Design review of an antibody Fv against a bacterial HTH hxlR-type domain-containing protein

The target is a bacterial HTH hxlR-type domain-containing protein: MARSRFGEPAGEQIEVCPVTQTQDIIAGKWKIIILWNLSTQTRRFNELQRLLPNISKGILTRQLRELEEDQMVHREVYKEVPPKVEYSLTPLGQSFIPILQSMGEWSKKNLVSK

The starting Fv, with its heavy (HC) and light (LC) chains each numbered sequentially, is: VH: EVQLQESGAELMKPGASVKISCKATGYTFTKYSMEWIKQRPGHSLEWIGEILIKRGLTYYNEKVKGKVTFTADASSNTAYMQLSSLTSEDSAVYYCARLPYAPAYWGQGTTLTVSS VL: DIELTQSPATLSVTPGDSVSLSCRASQSVNSLLHWYQQKSHESPRLLIKYASQSESGIPSRFSGSGSGTDFTLSINSVETEDFGVYFCQQRYLGSGTFGGGTKLDIK

Structure prediction before any mutation:
Amino acid sequence: MARSRFGEPAGEQIEVCPVTQTQDIIAGKWKIIILWNLSTQTRRFNELQRLLPNISKGILTRQLRELEEDQMVHREVYKEVPPKVEYSLTPLGQSFIPILQSMGEWSKKNLVSK
Amino acid sequence: EVQLQESGAELMKPGASVKISCKATGYTFTKYSMEWIKQRPGHSLEWIGEILIKRGLTYYNEKVKGKVTFTADASSNTAYMQLSSLTSEDSAVYYCARLPYAPAYWGQGTTLTVSS
Amino acid sequence: DIELTQSPATLSVTPGDSVSLSCRASQSVNSLLHWYQQKSHESPRLLIKYASQSESGIPSRFSGSGSGTDFTLSINSVETEDFGVYFCQQRYLGSGTFGGGTKLDIK
């Protein structure tokens, strides 16, 4: 059973809220933190795993696959021996980073005691 | 081998429209976005915009809204940029390029000359 | 809009010299700053991505540094094939703004 990419069921549909479309892309425990860690450079799988303490290899694999399917993250396989695999933000993924910065500013103002 | 092959030079009159093509080979066309860049003689590079090919989403520099339209044909692995209402200021070399979030490649450039 | 100011506009050097080219952004672009080389009558070539990551196949004499608003492309021991124009590009906000370029001339 495949889920619609933007929360849209197959066939007849009512209008989907734009915020719900964003939620469908970033849903999951780790996706926005993965995007943040890719905002400054390309990274290999093991580097991402080290930057995200307590994430299992299986969960990271799934989160990255979903981000790739949603065109937020790009996975590049370089032909060398052994093969090098790197993850980076697509243009769509990069356009989301200012929103993440705004989330951080909101948290600093509203969720942190003085 | 990855290549971006652009269509040949164009000589056009003011007011006409032109469609420049960029054929991609050596990679999965829909996996990547494509950007378009203008360079007038003696000037810097000017970003025109980009297309996310799989989604068909397009983003344009504000300076060119209404003048430029991006399309892509996945069956032929070809991206297109259409320029309308040509003026002499549209005379330039136009590049298609793959963005640096992945290994970068540039087309050879298409020279557009607009003259009476 | 983010403006990128490159300096100097022109730099004349002797092969073997080491040089630094500056790109300054009007606001922070984090590390989403890329450097290109364009030789006469050629398409640009990516040298450095994300401020400091060398693209595959680029000679090690090229390096990049900086973040935020101030960025530097360094060329150690310039070679005769290095002359041309160098451009920076930001990709932090959706538009792909380019700097005005620095021309590297060989004396």
């Amino acid at each position: 059973m495949a889920r619609s990419r933007f929360g849209e069921p197959a066939g007849e549909q009512i209008e989907v809220c734009p915020v719900t479309q964003t939620q469908d892309i970033i849903a999951g425990k780790w996706k926005i933190i993965i995007l943040w860690n890719l905002s400054t450079q390309t990274r290999r799988f093991n580097e991402l795993q080290r930057l995200l303490p307590n994430i299992s290899k299986g969960i990271l694999t799934r989160q990255l696959r979903e981000l790739e399917e949603d065109q937020m993250v790009h996975r590049e396989v370089y032909k060398e021996v052994p093969p090098k695999v790197e993850y980076s933000l697509t243009p769509l993924g990069q356009s989301f980073i200012p929103i993440l910065q705004s989330m951080g500013e909101w948290s600093k103002k509203n969720l942190v005691s003085k | 081998e990855v290549q971006l092959q652009e269509s040949g030079a164009e000589l056009m009159k003011p007011g006409a429209s032109v469609k420049i093509s960029c054929k991609a080979t050596g990679y999965t066309f829909t996996k990547y976005s494509m950007e378009w860049i203008k360079q007038r003689p003696g000037h810097s590079l000017e970003w025109i915009g980009e297309i996310l090919i799989k989604r068909g989403l397009t983003y344009y520099n504000e300076k060119v809204k209404g003048k430029v339209t991006f399309t892509a044909d996945a069956s032929s692995n070809t991206a297109y940029m259409q320029l309308s209402s040509l003026t002499s200021e549209d005379s330039a070399v136009y590049y298609c390029a793959r963005l640096p979030y992945a290994p970068a490649y540039w087309g050879q450039g298409t020279t557009l000359t607009v003259s009476s | 809009d983010i403006e990128l100011t490159q300096s100097p506009a022109t730099l004349s050097v002797t092969p073997g010299d080491s040089v630094s080219l500056s790109c300054r952004a009007s606001q922070s672009v984090n590390s989403l700053l890329h450097w290109y080389q364009q030789k006469s009558h050629e398409s640009p070539r990516l040298l450095i991505k994300y401020a400091s990551q060398s693209e595959s196949g680029i000679p090690s004499r090229f390096s990049g540094s900086g973040s935020g608003t101030d960025f530097t492309l360094s060329i150690n021991s310039v070679e005769t094939e290095d002359f041309g124009v160098y451009f920076c590009q930001q990709r932090y906000l959706g538009s792909g703004t380019f700097g005005g370029g620095t021309k590297l001339d060989i004396k």

Every structure and effect on binding described here is a computational prediction, not a measurement.

Trial 1 changes HC Lys54 to His and LC Tyr92 to Ser, and is expected to reduce affinity. In the starting design, the first incumbent, the lysine rests against target Gln71, while the tyrosine covers target Pro98 and hydrogen-bonds to Gln101. Serine is probably too short to do either, but the variant has no reliable model to show this.

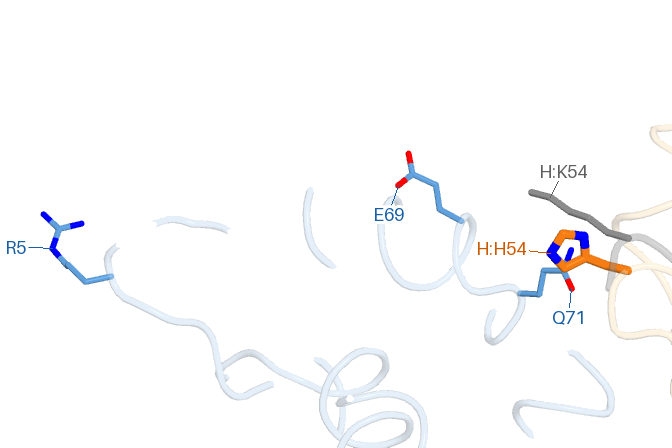
HC Lys54 to His beside target Glu69 and Gln71, with the old side chain gray, the new one orange and target residues blue. Here and below, any dashes link polar atoms that lie close in one sampled model; a bond that most other predictions lack is treated as absent in the text.

Trial 2 pairs HC Tyr101 to Phe with LC Tyr92 to Met, and reduced affinity is expected. HC Tyr101 lies against target His74, Leu89, Thr90 and Pro91, with a backbone hydrogen bond to Ser88. Phenylalanine could retain these, so suspicion falls on the ring and hydroxyl lost from LC Tyr92, although the new contacts are uncertain.

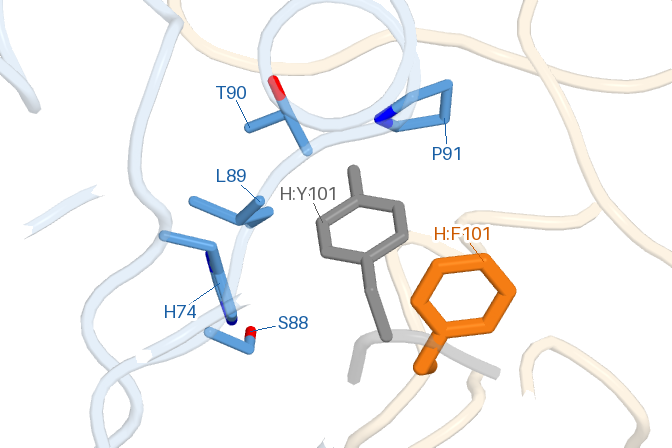
HC Tyr101 to Phe beside target His74 and Ser88 through Pro91.

In trial 3, HC Tyr32 to Leu and LC Tyr50 to Pro are expected to reduce affinity sharply. Leucine cannot keep the HC tyrosine's hydrogen bond to target Glu76. Proline removes a ring lying along target Thr40, Gln41 and Thr42, and may distort its own loop. Either change could be responsible.

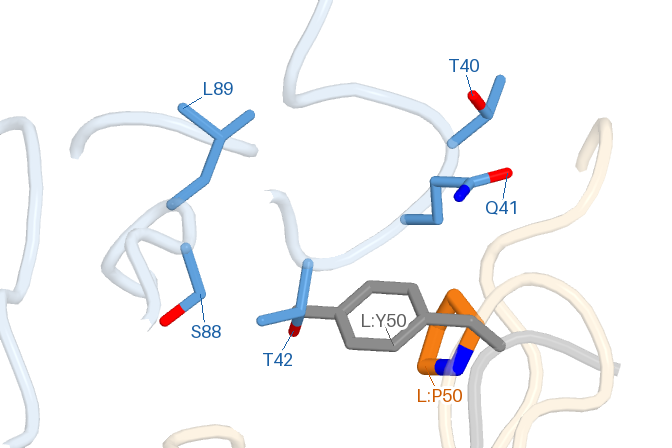
LC Tyr50 to Pro near target Thr40, Gln41 and Thr42.

Trial 4 changes only HC Ala102 to Pro, with a large expected reduction in affinity. The alanine touches target His74 from between two other contact residues of CDR-H3. The variant cannot be placed reliably, but proline's restricted backbone plausibly disturbs all three.

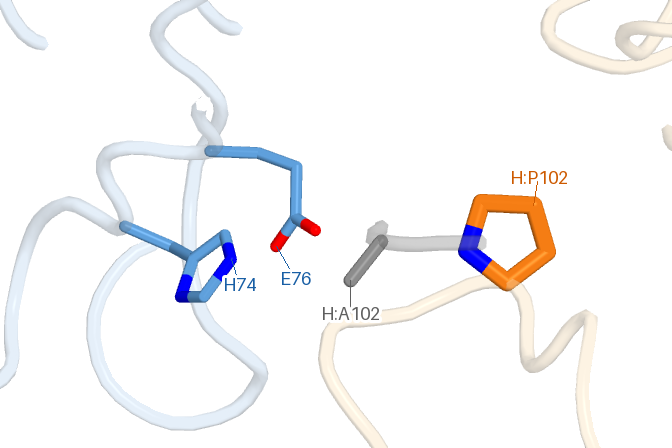
HC Ala102 to Pro, overlaid on the incumbent's pose, near target His74 and Glu76.

Trial 5 combines HC Leu99 to Lys with LC Tyr92 to Phe and is expected to reduce affinity greatly. The leucine meets target Pro91, whose nonpolar ring offers nothing to offset a charge. Phenylalanine also lacks the hydroxyl that bonds to target Gln101, and the two possible costs cannot be separated.

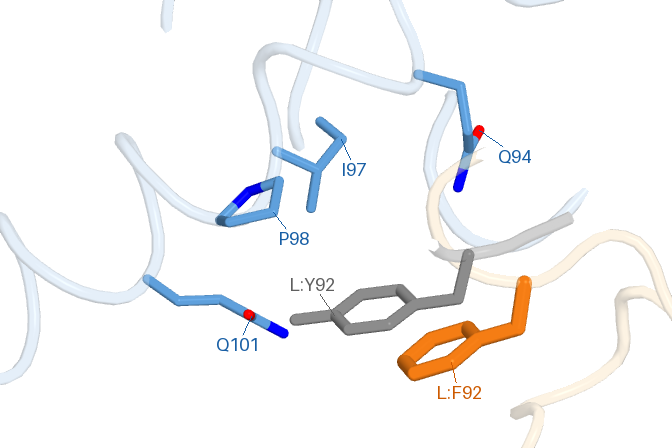
LC Tyr92 to Phe near target Pro98 and Gln101.

For trial 6, HC Leu99 to Val and LC Gln53 to His, the prediction is much lower affinity. Valine remains nonpolar but may fall short of target Pro91. The glutamine contacts target Gln41 and hydrogen-bonds to Thr42, a geometry that a rigid imidazole may not reproduce.

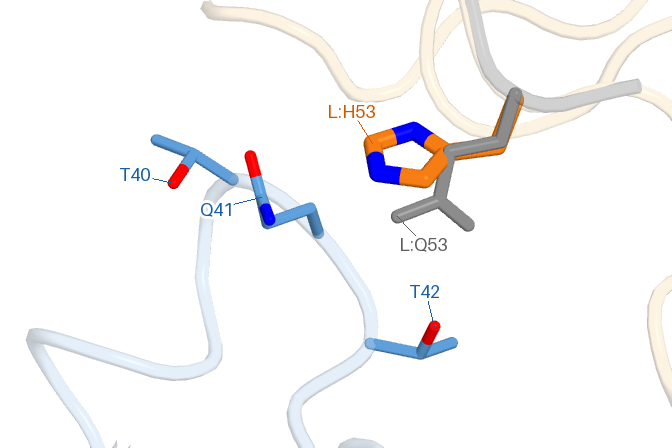
LC Gln53 to His, overlaid on the incumbent's pose, near target Gln41 and Thr42.

Trial 7 changes both HC Tyr101 and LC Tyr50 to Arg, which is expected to reduce affinity severely. The rings cover largely uncharged patches around target Pro91 and Thr42, respectively. Flexible, charged side chains are probably poor substitutes, though no dependable pose emerges.

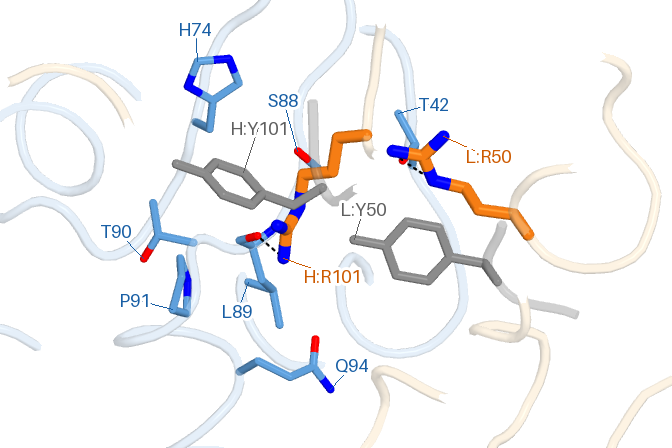
HC Tyr101 to Arg and LC Tyr50 to Arg near target Thr42, His74 and Pro91.

Trial 8 takes HC Ser33 to Gly and LC Tyr50 to His. A steep reduction in affinity is expected. Glycine gives up the side chain touching target Pro91 and may loosen CDR-H1, while histidine offers target Thr40 through Thr42 a smaller, more polar ring.

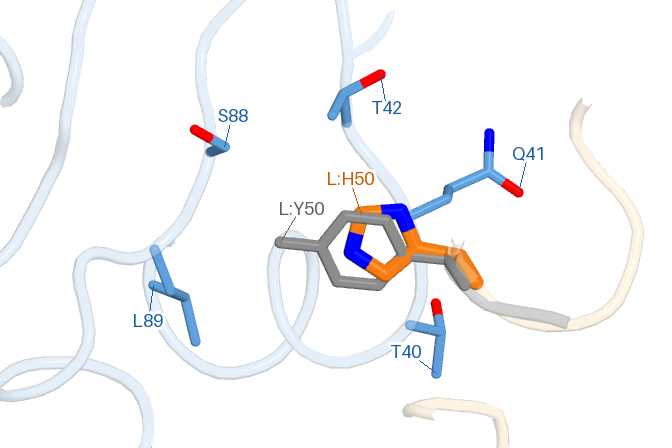
LC Tyr50 to His, overlaid on the incumbent's pose, near target Thr40 through Thr42.

With HC Pro103 to Ala and LC Gln53 to Glu, trial 9 is expected to reduce affinity substantially. The proline sits against target Glu76 and Tyr78, so alanine may sacrifice both contact and loop rigidity. Glutamate keeps glutamine's shape but adds a charge beside target Thr42.

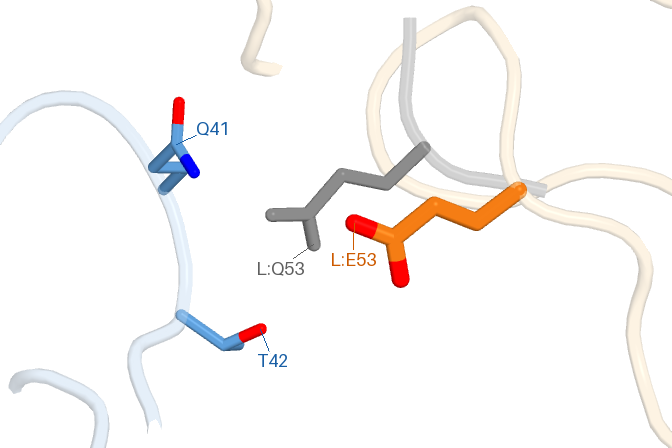
LC Gln53 to Glu beside target Gln41 and Thr42.

Trial 10, HC Arg55 to Lys with HC Leu99 to Gly, reduces predicted affinity. The arginine hydrogen-bonds to target Gln71 and the Asp70 backbone, and leans on Leu92. Lysine keeps the charge but may not bridge both partners, and glycine leaves no side chain to meet target Pro91.

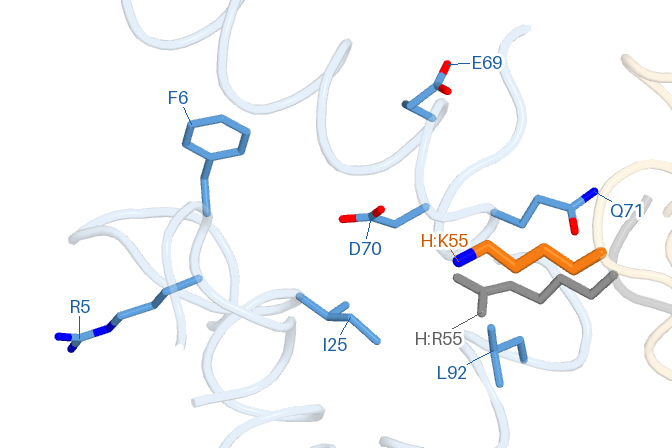
HC Arg55 to Lys near target Asp70, Gln71 and Leu92.

Trial 11 changes LC Ser31 to Lys and LC Gln53 to Glu. The pair is expected to enhance affinity, and this design becomes the incumbent. Lysine keeps the contact with target Thr40, while glutamate retains the hydrogen bond to target Thr42 and adds another to its backbone, as suits a carboxylate with two accepting oxygens.

Elsewhere, HC Lys31 gains a salt bridge to target Glu68, and HC Lys54 and LC Asn30 gain hydrogen bonds to the target's Glu69 backbone and Gln101, respectively. HC Lys31 leaves target His74, and HC Arg55 leaves target Gln71. Neither change can take sole credit, but the glutamate's acceptance here suggests that losing HC Pro103 drove the result of trial 9.

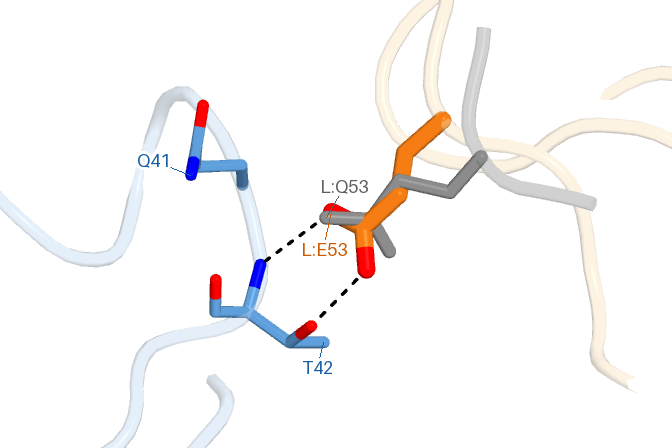
LC Gln53 to Glu with target Gln41 and Thr42.

In trial 12, HC Lys54 to His and LC Tyr50 to Ala are expected to reduce affinity sharply. The tyrosine now spans target Ser39 through Thr42 and bonds to the Leu89 backbone, and alanine could cover little of that surface. Histidine may also forfeit the lysine's bond to target Glu69.

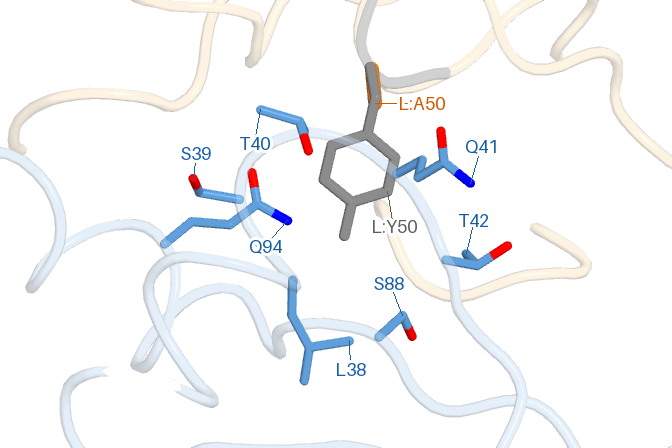
LC Tyr50 to Ala, overlaid on the incumbent's pose, near target Ser39 through Thr42.

Trial 13 changes HC Ser33 and LC Lys31 to Tyr, and greatly reduced affinity is expected. The serine only grazes target Pro91, and the lysine rests on target Thr40. A bulky ring may not fit where serine sat, though without a trustworthy pose this remains conjecture.

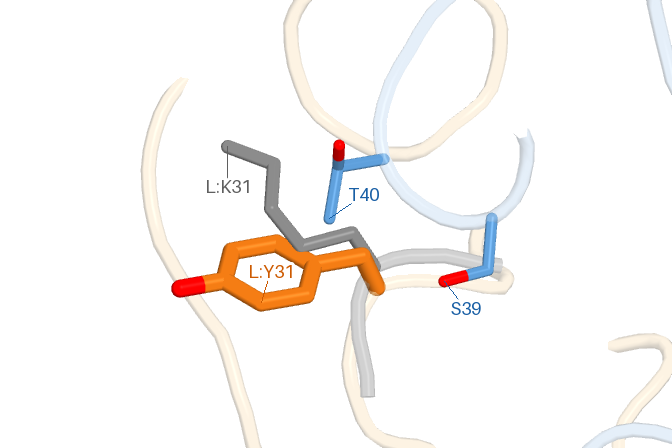
LC Lys31 to Tyr, overlaid on the incumbent's pose, near target Ser39 and Thr40.

Trial 14 pairs HC Glu50 to Met with LC Asn30 to Trp. Enhanced affinity is expected, and both changes pass into the incumbent. Methionine settles against target Pro91, which the glutamate scarcely reached. Tryptophan trades asparagine's hydrogen bond to target Gln101 for one to Ser39, and spreads over Trp36, Ser39, Thr40 and Gln101. LC Tyr92 also regains its bond to target Gln101. Better nonpolar contact at either changed site could explain the gain.

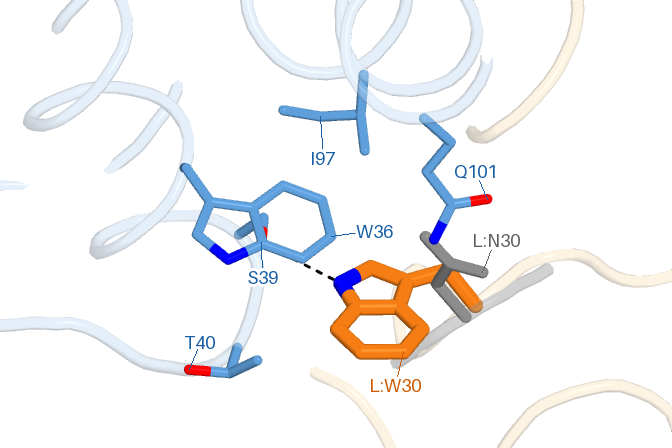
LC Asn30 to Trp near target Trp36, Ser39, Thr40 and Gln101.

Trial 15, HC Lys54 to Asn, is expected to leave affinity about the same, so the incumbent stays. Asparagine loses the bond to the target's Glu69 backbone and only brushes Gln71, while HC Arg55 loses its bond to the backbone of target Asp70. These bonds apparently contribute little, which points toward the LC changes in trials 1 and 12, although histidine was never tried alone.

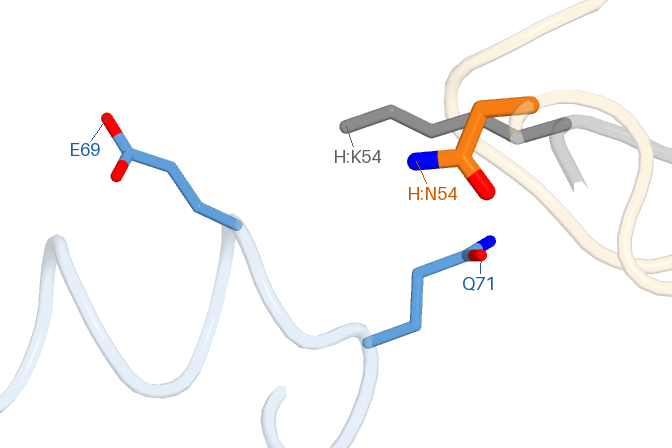
HC Lys54 to Asn beside target Glu69 and Gln71.

Trial 16 changes LC Tyr50 to Ile. Predicted affinity is essentially unchanged, and the incumbent keeps its tyrosine. Isoleucine holds on to target Thr40 and Gln41 but loses Ser39 and the Leu89 backbone bond, and LC Trp30 also loses packing against target Ser39. A sizeable nonpolar side chain may therefore be enough here, a role that proline, arginine, histidine and alanine would fill less well.

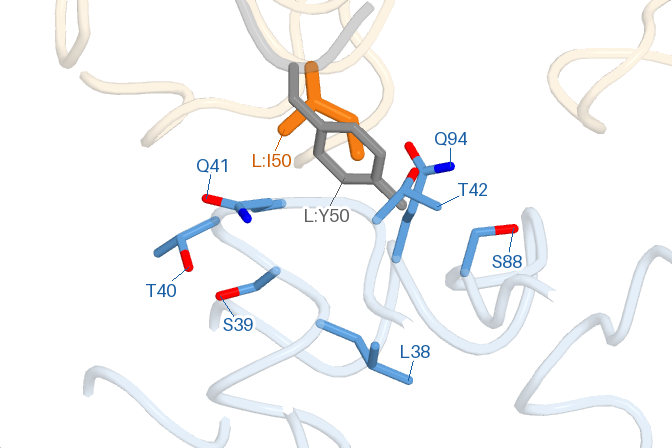
LC Tyr50 to Ile near target Ser39 through Thr42.

Trial 17 combines HC Leu99 to Arg with LC Leu32 to Thr and is expected to reduce affinity severely. HC Leu99 now only skims target Pro91, but arginine would bring bulk and charge to that nonpolar spot. LC Leu32 lies against target Gln94 and Ile97, which the shorter, polar threonine may cover poorly.

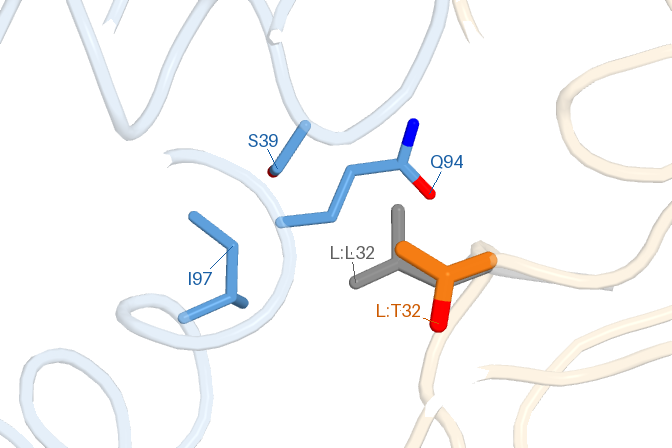
LC Leu32 to Thr, overlaid on the incumbent's pose, near target Gln94 and Ile97.

In trial 18, HC Tyr32 to Ile is expected to enhance affinity and is carried forward. The tyrosine rested on target His74, whereas isoleucine makes only glancing contact with Gln71 and His74, so the contacts do not explain the gain. The ring is evidently dispensable, making the LC proline the likelier cause of the loss in trial 3.

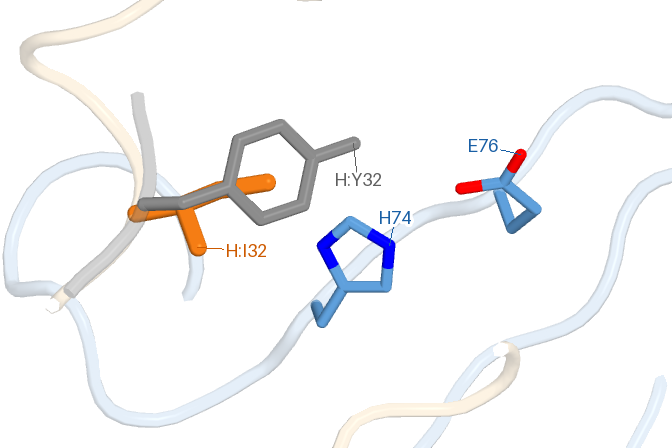
HC Tyr32 to Ile near target His74 and Glu76.

The best design overall is that of trial 18, carrying HC Tyr32 to Ile, HC Glu50 to Met, LC Asn30 to Trp, LC Ser31 to Lys and LC Gln53 to Glu. Its predicted affinity is far higher than the starting design's, and its interface is modelled with confidence. Its sequence is: VH: EVQLQESGAELMKPGASVKISCKATGYTFTKISMEWIKQRPGHSLEWIGMILIKRGLTYYNEKVKGKVTFTADASSNTAYMQLSSLTSEDSAVYYCARLPYAPAYWGQGTTLTVSS VL: DIELTQSPATLSVTPGDSVSLSCRASQSVWKLLHWYQQKSHESPRLLIKYASESESGIPSRFSGSGSGTDFTLSINSVETEDFGVYFCQQRYLGSGTFGGGTKLDIK

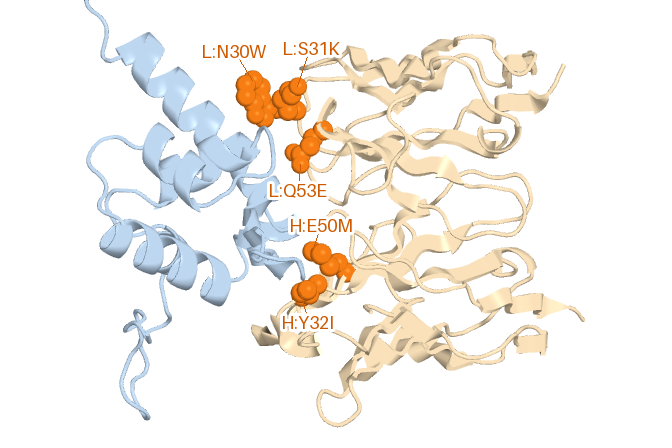
The final complex, with the target pale blue, the binder pale orange and side chains that differ from the start as orange spheres.

The predictions favor nonpolar cover around target Pro91 and His74, supplied by HC Met50 and Tyr101, with HC Pro103 against target Glu76 and Tyr78. Along target Trp36 through Thr42, they favor a large aromatic at LC 30, a bulky hydrophobic residue at LC 50 and a hydrogen-bond acceptor such as glutamate at LC 53, accompanied by LC Lys31. The target helix from Gln94 to Gln101 suits LC Leu32 and the ring and hydroxyl of LC Tyr92. Isoleucine is preferred to tyrosine at HC 32, while HC 54 can do without its charge.

The clearest change to avoid is proline at HC 102. On the weaker evidence of paired changes, the predictions also disfavor replacing HC Ser33, Leu99 or Pro103, replacing LC Leu32 or Tyr92, putting arginine at HC 101, and making LC 50 small or charged.